The target is an RING-type E3 ubiquitin transferase from *Vitis vinifera*.

Target sequence: MVSKCLTKTTYHSSDQNQEEAMCTICLEEYKSKEEVGRMKNCGHEYHVGCIRKWLSMKNSCPICKAPALANGLKEE

Starting nanobody, numbered sequentially along the chain: QVQLVESGGGVVQPGRSLRLSCAASGSTSSIDMMGWYRQAPGKQRELVASIVIASGDTNYADSVKGRFTISRDNSKNTMYLQMNSLKPEDTAVYYCYAVVQITKTEERRIHRAYWGQGTQVTVSS

The predicted pose of the binder on its target:
């Protein structure tokens, strides 16, 4: 898993009248209690499942192309 | 705000081609990525193709790779989807979408998508 490049958070509904944030991989709005993955390198956010699948195919942020599994990534 | 208008849909026989167009207007300088998704009755939305504006990098769903090509006009306000070798499984409403940054904090970059009204593509004999 690529958990070392993501910060996981739980989505909570914001103000009732705010623009709805969404996962731009699947184009679905986040629902309350869904897990959101934030790229540590660039700060962009996606559903955890969506970004994991994406990173299995490409080592880059879908939006800004910043490397996700950077060259110096340290493994355990 | 971004407004998107799709065109080019229609009814065609299997094996034929269609070219979809997407005209973008409004605050187009804030768009980071554009693409196409489709939705058939009773199915979830499927991302078809996308292009990152700054880098030109493209991405395609496995179901369409080798058959569909996303491109942009020299004007850069119009995006196209060339759809070749169409199959009945490609029948759907096709939506152009644009990804726009809506929130930026010290740790987070939050986006949302806008999309148009859609254009119907029907592939049947």

All structures here are computed models, and the effects on binding are estimates drawn from them that no experiment has tested.

## Trial 1

Three edits were made together to the starting nanobody: D32N in CDR1, and Y97Q and I110P in CDR3. Asp32 lay at the edge of the target's Ile63, Tyr97 packed against the target's Leu27, and Ile110 made slight contact with the target's Ala21 and Glu45.

The modelled interface deteriorated markedly, and the starting design remained the running best. No dependable placement emerged for the variant, so its new contacts could not be read. Proline restricts the backbone, which may have disturbed CDR3, but the trial did not separate the three edits.

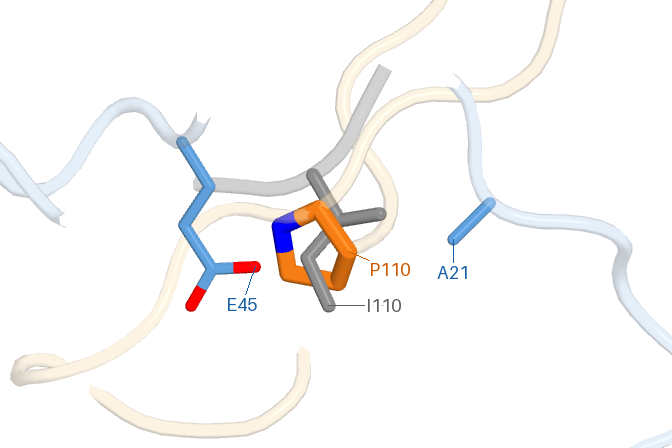
Close-up of I110P, with the old side chain in gray, the new one in orange and the target's Ala21 and Glu45 in blue. Throughout, dashed lines are the polar contacts of just the one model drawn; only those that persist from model to model count as bonds in the text.

## Trial 2

Y97V was tried alone. In the running best, Tyr97 still packed its aromatic ring against the target's Leu27.

The modelled interface deteriorated, and the edit was not kept. The model gave no reliable position for Val97. A likely reason is size: valine is also hydrophobic, but it is much smaller than tyrosine and offers less surface to Leu27.

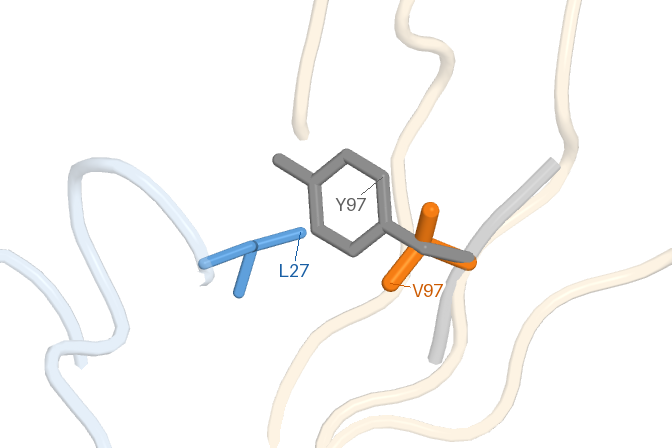
Close-up of Y97V, with the target's Leu27.

## Trial 3

This trial combined V52I in CDR2 with R112L and A113R in CDR3. Val52 only grazed the target's Pro62, Ile63 and Lys65. Arg112 packed on the target's Glu19 and Met22, and Ala113 on Met22.

The modelled interface improved, and all three edits were carried into the new running best. Leu112 packed on Glu19 and Ala21, while Ile52 kept slight contact with Pro62 and Ile63. Arg113 packed on Met22, formed a side-chain hydrogen bond to the backbone of Leu27 and made a salt bridge with Glu29. Elsewhere, the binder's Asp32 now packed on Ile63, Met33 on Leu27 and Val99 on Met22, whereas Tyr37, Arg45 and Asn59 lost their earlier contacts. The opposite charges of Arg113 and Glu29 may have contributed, but the edits were not tested apart.

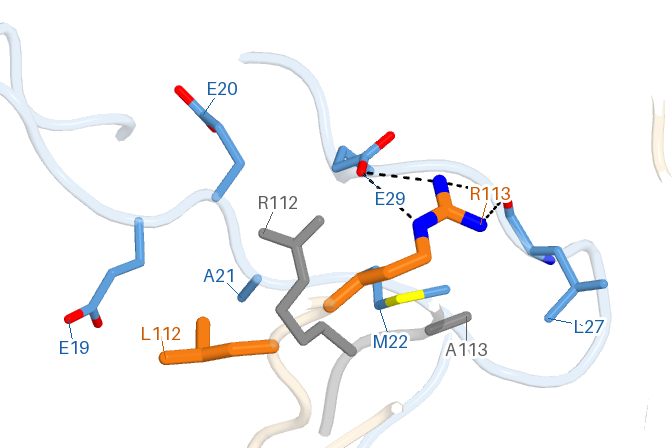
Close-up of R112L and A113R, with the target's Glu19, Glu20, Ala21, Met22, Leu27 and Glu29.

## Trial 4

R113W replaced the arginine that packed on the target's Met22, hydrogen-bonded to the backbone of Leu27 and paired with Glu29.

The modelled interface deteriorated markedly, leaving the running best unchanged. Trp113 had no trustworthy placement in the model. Tryptophan is large and could in principle cover Met22, but it carries no positive charge to pair with Glu29, which probably counted against it.

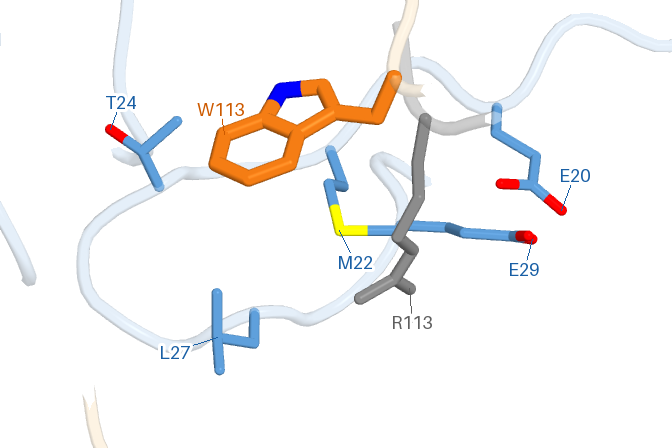
Close-up of R113W, with the target's Glu20, Met22, Thr24, Leu27 and Glu29.

## Trial 5

R108K exchanged one positively charged CDR3 residue for another. Arg108 packed on the target's Arg38, despite their like charges, and formed a salt bridge with Glu45.

With lysine, the modelled interface deteriorated, so Arg108 was retained. Lys108 still packed on Glu45, but neither the salt bridge nor the packing on Arg38 was modelled. Positive charge alone therefore seems not to have been enough; arginine's larger, flatter charged group may suit this site better.

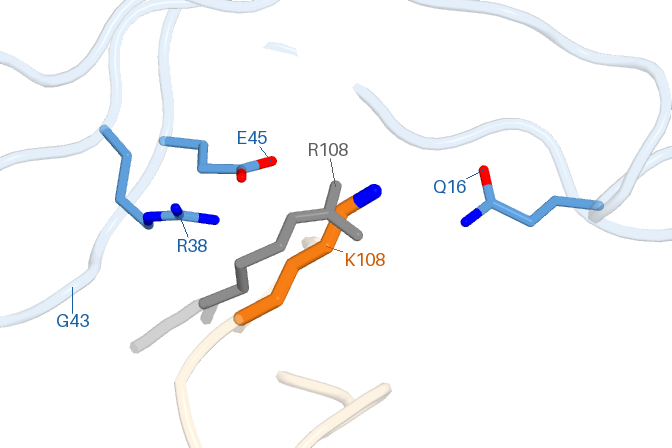
Close-up of R108K, with the target's Gln16, Arg38, Gly43 and Glu45.

## Trial 6

Q101F and L112A were made together in CDR3. Gln101 hydrogen-bonded to the target's His44, and Leu112 packed on Glu19 and Ala21.

The modelled interface deteriorated markedly, and neither edit was carried forward. The variant's own contacts could not be assigned with confidence. Phenylalanine cannot offer a side-chain hydrogen bond to His44, and alanine has little surface for packing; either loss, or both, could lie behind the result.

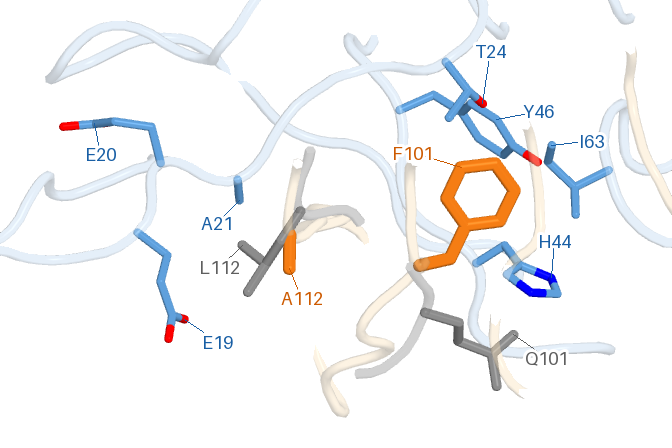
Close-up of L112A and Q101F, with the variant laid onto the earlier design's pose and the target's Glu19, Glu20, Ala21, Thr24, His44, Tyr46 and Ile63 drawn.

## Trial 7

D32L placed a hydrophobic side chain in CDR1 where Asp32 packed on the target's Ile63.

A marked deterioration of the modelled interface followed, and the running best kept Asp32. Leu32 could not be placed reliably. A hydrophobic neighbour such as Ile63 might have been expected to welcome leucine, so the known contacts do not explain the result.

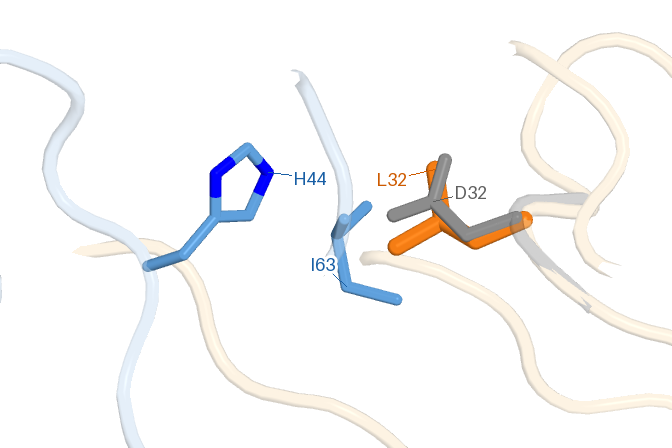
Close-up of D32L, with the target's His44 and Ile63.

## Trial 8

D32L was tried again, now with A54S in CDR2 and R113Q in CDR3. Asp32 packed on the target's Ile63, and Ala54 lay only at its margin. Arg113 packed on Met22, hydrogen-bonded to the backbone of Leu27 and formed the salt bridge with Glu29.

The modelled interface again deteriorated markedly, and the running best stood. No clear set of contacts emerged for the variant. Glutamine is polar but uncharged, so it could not replace the salt bridge; even so, D32L had already fared badly alone, and the share due to R113Q remained unknown.

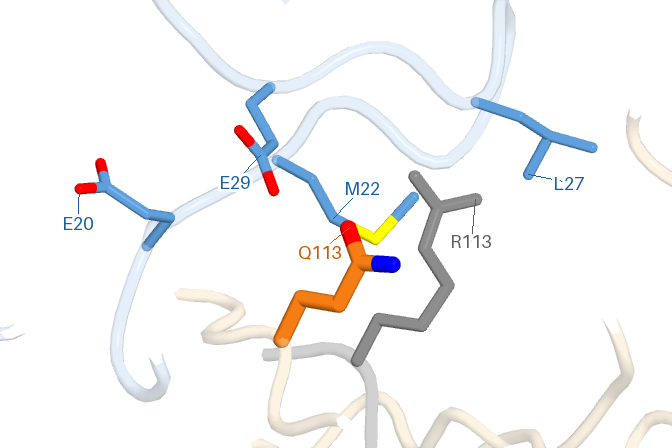
Close-up of R113Q, with the target's Glu20, Met22, Leu27 and Glu29.

## Trial 9

D32W and R113K were paired. The residues they replaced were Asp32, packed on the target's Ile63, and Arg113, in contact with Met22, the backbone of Leu27 and Glu29.

The modelled interface deteriorated, though less severely than in the previous trial, and both edits were dropped. The model left the positions of Trp32 and Lys113 uncertain. Lysine preserves the positive charge facing Glu29, so loss of charge at position 113 cannot account for this result; the effects of the two edits could not be separated.

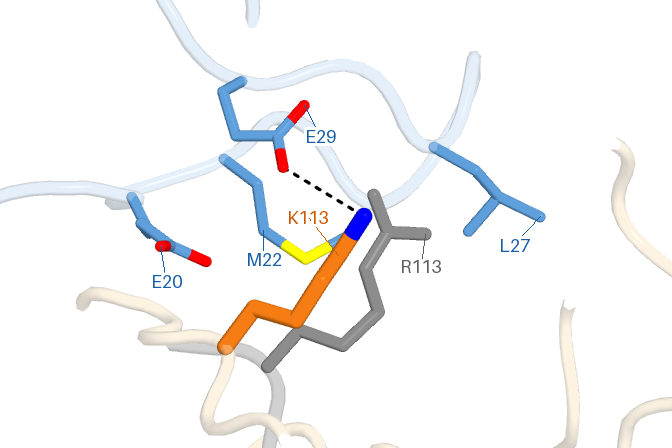
Close-up of R113K, with the target's Glu20, Met22, Leu27 and Glu29.

## Trial 10

L112Y enlarged the CDR3 side chain that packed on the target's Glu19 and Ala21.

The modelled interface improved, and Tyr112 entered the running best. It packed on Glu19, Glu20 and Ala21. The gain came despite the loss of a backbone hydrogen bond from the binder's Glu107 to Arg38 and of the salt bridge between Arg113 and Glu29. Tyrosine's larger aromatic side chain probably covered this stretch of the target more fully than leucine had.

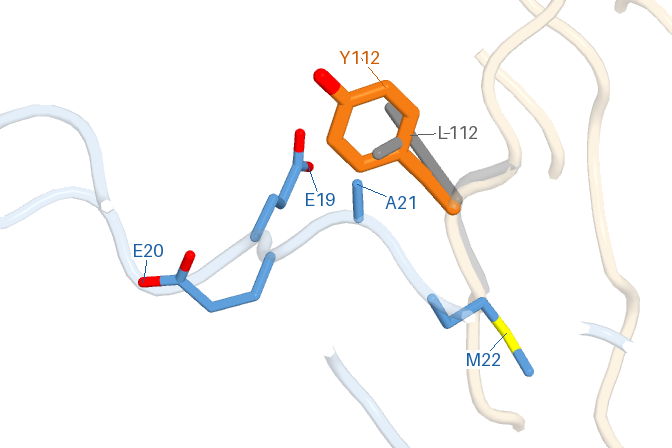
Close-up of L112Y, with the target's Glu19, Glu20, Ala21 and Met22.

## Trial 11

I52E brought a negative charge into CDR2, where Ile52 made only slight contact with the target's Pro62 and Ile63.

The modelled interface deteriorated, and Ile52 stayed. Glu52 did form a salt bridge with Lys65, but Asp32 no longer packed on Ile63, nor His111 on His44. The new charge pair apparently did not repay those losses.

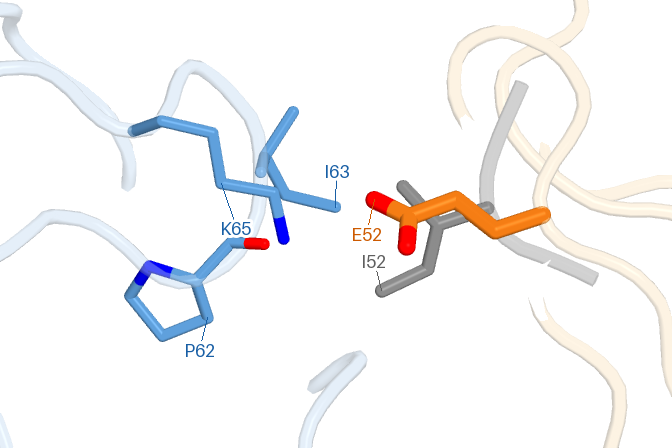
Close-up of I52E, with the target's Pro62, Ile63 and Lys65.

## Trial 12

R108Q removed the positive charge from the CDR3 residue that packed on the target's Arg38 and Glu45 and formed a salt bridge with Glu45.

Here too the modelled interface deteriorated, and the running best was unchanged. Gln108 packed on the same residues and hydrogen-bonded to Glu45. Removing the like charge near Arg38 brought no net benefit; the loss of the charge pair with Glu45 was the likely cost.

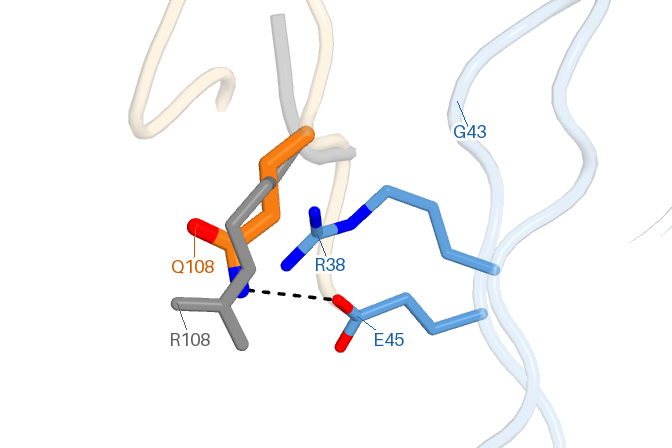
Close-up of R108Q, with the target's Arg38, Gly43 and Glu45.

## Trial 13

Q101E replaced a neutral CDR3 side chain with a negatively charged one of similar size. Gln101 hydrogen-bonded to the target's His44.

The modelled interface improved, and Glu101 joined the running best. The hydrogen bond to His44 was kept. Because histidine can carry a positive charge, a negative partner may suit it better, though the contacts alone do not show this.

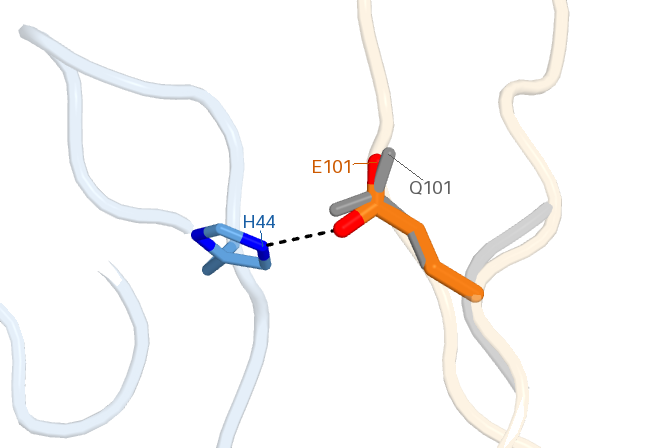
Close-up of Q101E, with the target's His44.

## Trial 14

R113G stripped away the side chain that packed on the target's Met22 and hydrogen-bonded to the backbone of Leu27.

The modelled interface deteriorated markedly, and Arg113 was retained. Gly113 kept only marginal contact with Met22, and Val99 no longer packed there. The binder's Arg45 took up a hydrogen bond to the backbone of Leu27 and a salt bridge with Glu28, while Tyr97 packed on Leu27. These substitutes evidently did not compensate for the missing arginine side chain.

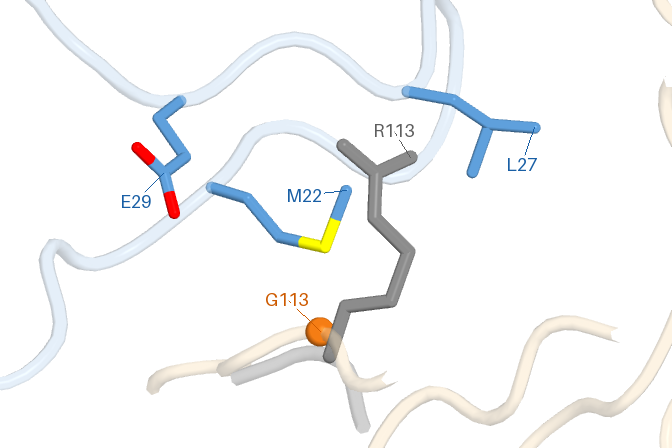
Close-up of R113G, with the target's Met22, Leu27 and Glu29.

## Trial 15

S55A removed a hydroxyl group from CDR2, where Ser55 only brushed the target's Lys65.

The modelled interface was essentially unchanged, and the running best kept its serine. Ala55 packed on Lys65, but this closer contact brought no clear predicted benefit, perhaps because so small a side chain adds little.

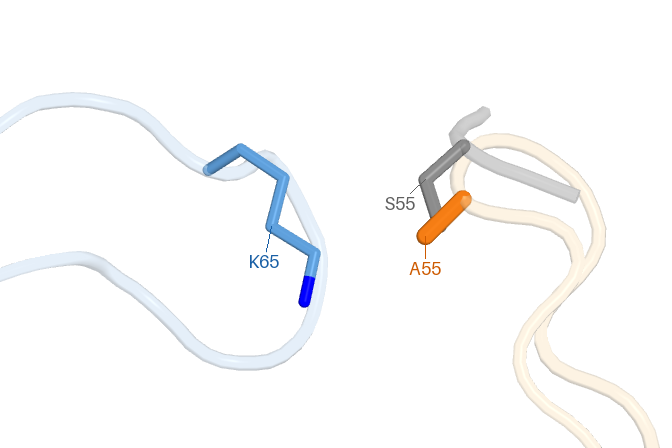
Close-up of S55A, with the target's Lys65.

## Trial 16

Y114V altered a CDR3 residue that both packed on and hydrogen-bonded to the target's Glu19.

The modelled interface deteriorated, so Tyr114 remained. Val114 had no lasting contact with the target. Valine is smaller and has no side-chain group for hydrogen bonding, which plausibly explains the loss.

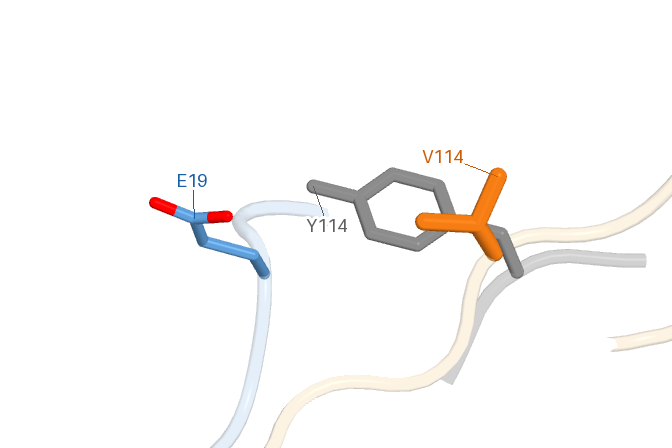
Close-up of Y114V, with the target's Glu19.

## Trial 17

I53V in CDR2 and I110V in CDR3 each shortened a hydrophobic side chain slightly. Ile53 had no steady contact with the target, while Ile110 packed on Ala21 and Glu45.

The modelled interface improved, and both edits were carried forward. Val53 still had no steady target contact, and Val110 touched Ala21 and Glu45 only lightly. The contacts do not explain the gain, nor does the trial show which edit produced it.

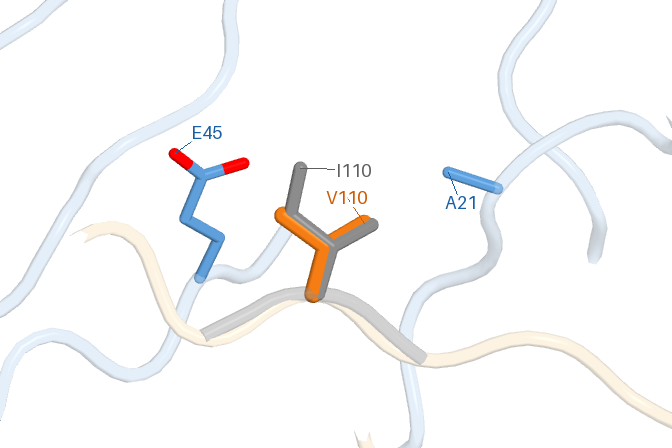
Close-up of I110V, with the target's Ala21 and Glu45.

## Final design

The overall best was the design from Trial 17. Its predicted interface was far better than that of the starting nanobody, with moderate confidence in the model.

Final nanobody sequence: QVQLVESGGGVVQPGRSLRLSCAASGSTSSIDMMGWYRQAPGKQRELVASIIVASGDTNYADSVKGRFTISRDNSKNTMYLQMNSLKPEDTAVYYCYAVVEITKTEERRVHYRYWGQGTQVTVSS

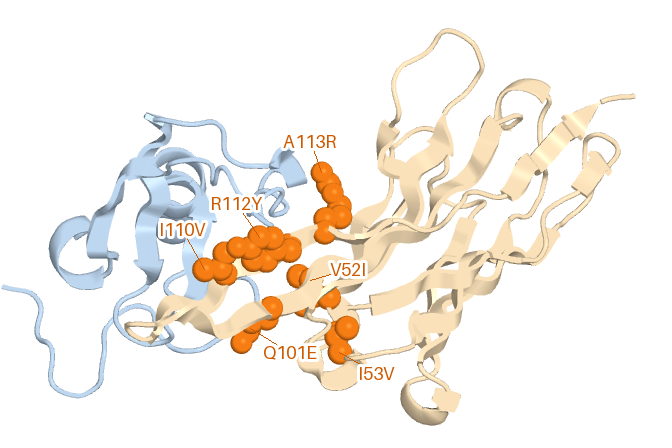
The whole final complex, with the target in pale blue, the binder in pale orange and the side chains that differ from the start as orange spheres.

## What this target wants from a binder

The predictions favor a CDR3-led interface. Position 113 calls for arginine: its side chain reaches Met22, the backbone of Leu27 and Glu29. Tryptophan and glycine each fared much worse alone; glutamine and lysine also failed, but only alongside other edits. Position 108 likewise favors arginine, paired with Glu45, over lysine or glutamine, even with Arg38 nearby.

Large aromatic side chains suit the Glu19 to Ala21 stretch. Tyrosine surpassed leucine at position 112, and at position 114 it outperformed valine while hydrogen-bonding to Glu19. At position 101, glutamate was preferred to glutamine opposite His44. Tyrosine at position 97 was favored over valine in the starting design, although its contact with Leu27 is absent from the final model.

Arg109 and His111 link CDR3 to the target through backbone hydrogen bonds, with Arg109 reaching Gly43 and Glu45 and His111 reaching Met22. Neither was varied, so their side-chain preferences remain open.

Around Ile63, the predictions favor keeping Asp32 rather than leucine, and isoleucine at position 52 rather than glutamate, even though glutamate can pair with Lys65. Position 55 tolerates serine or alanine. Valines at positions 53 and 110 were favored as a pair, without showing which matters. The main things to avoid are losing the arginine at 113 or 108, shrinking the tyrosine at 114, and assuming that one new contact will outweigh those it displaces.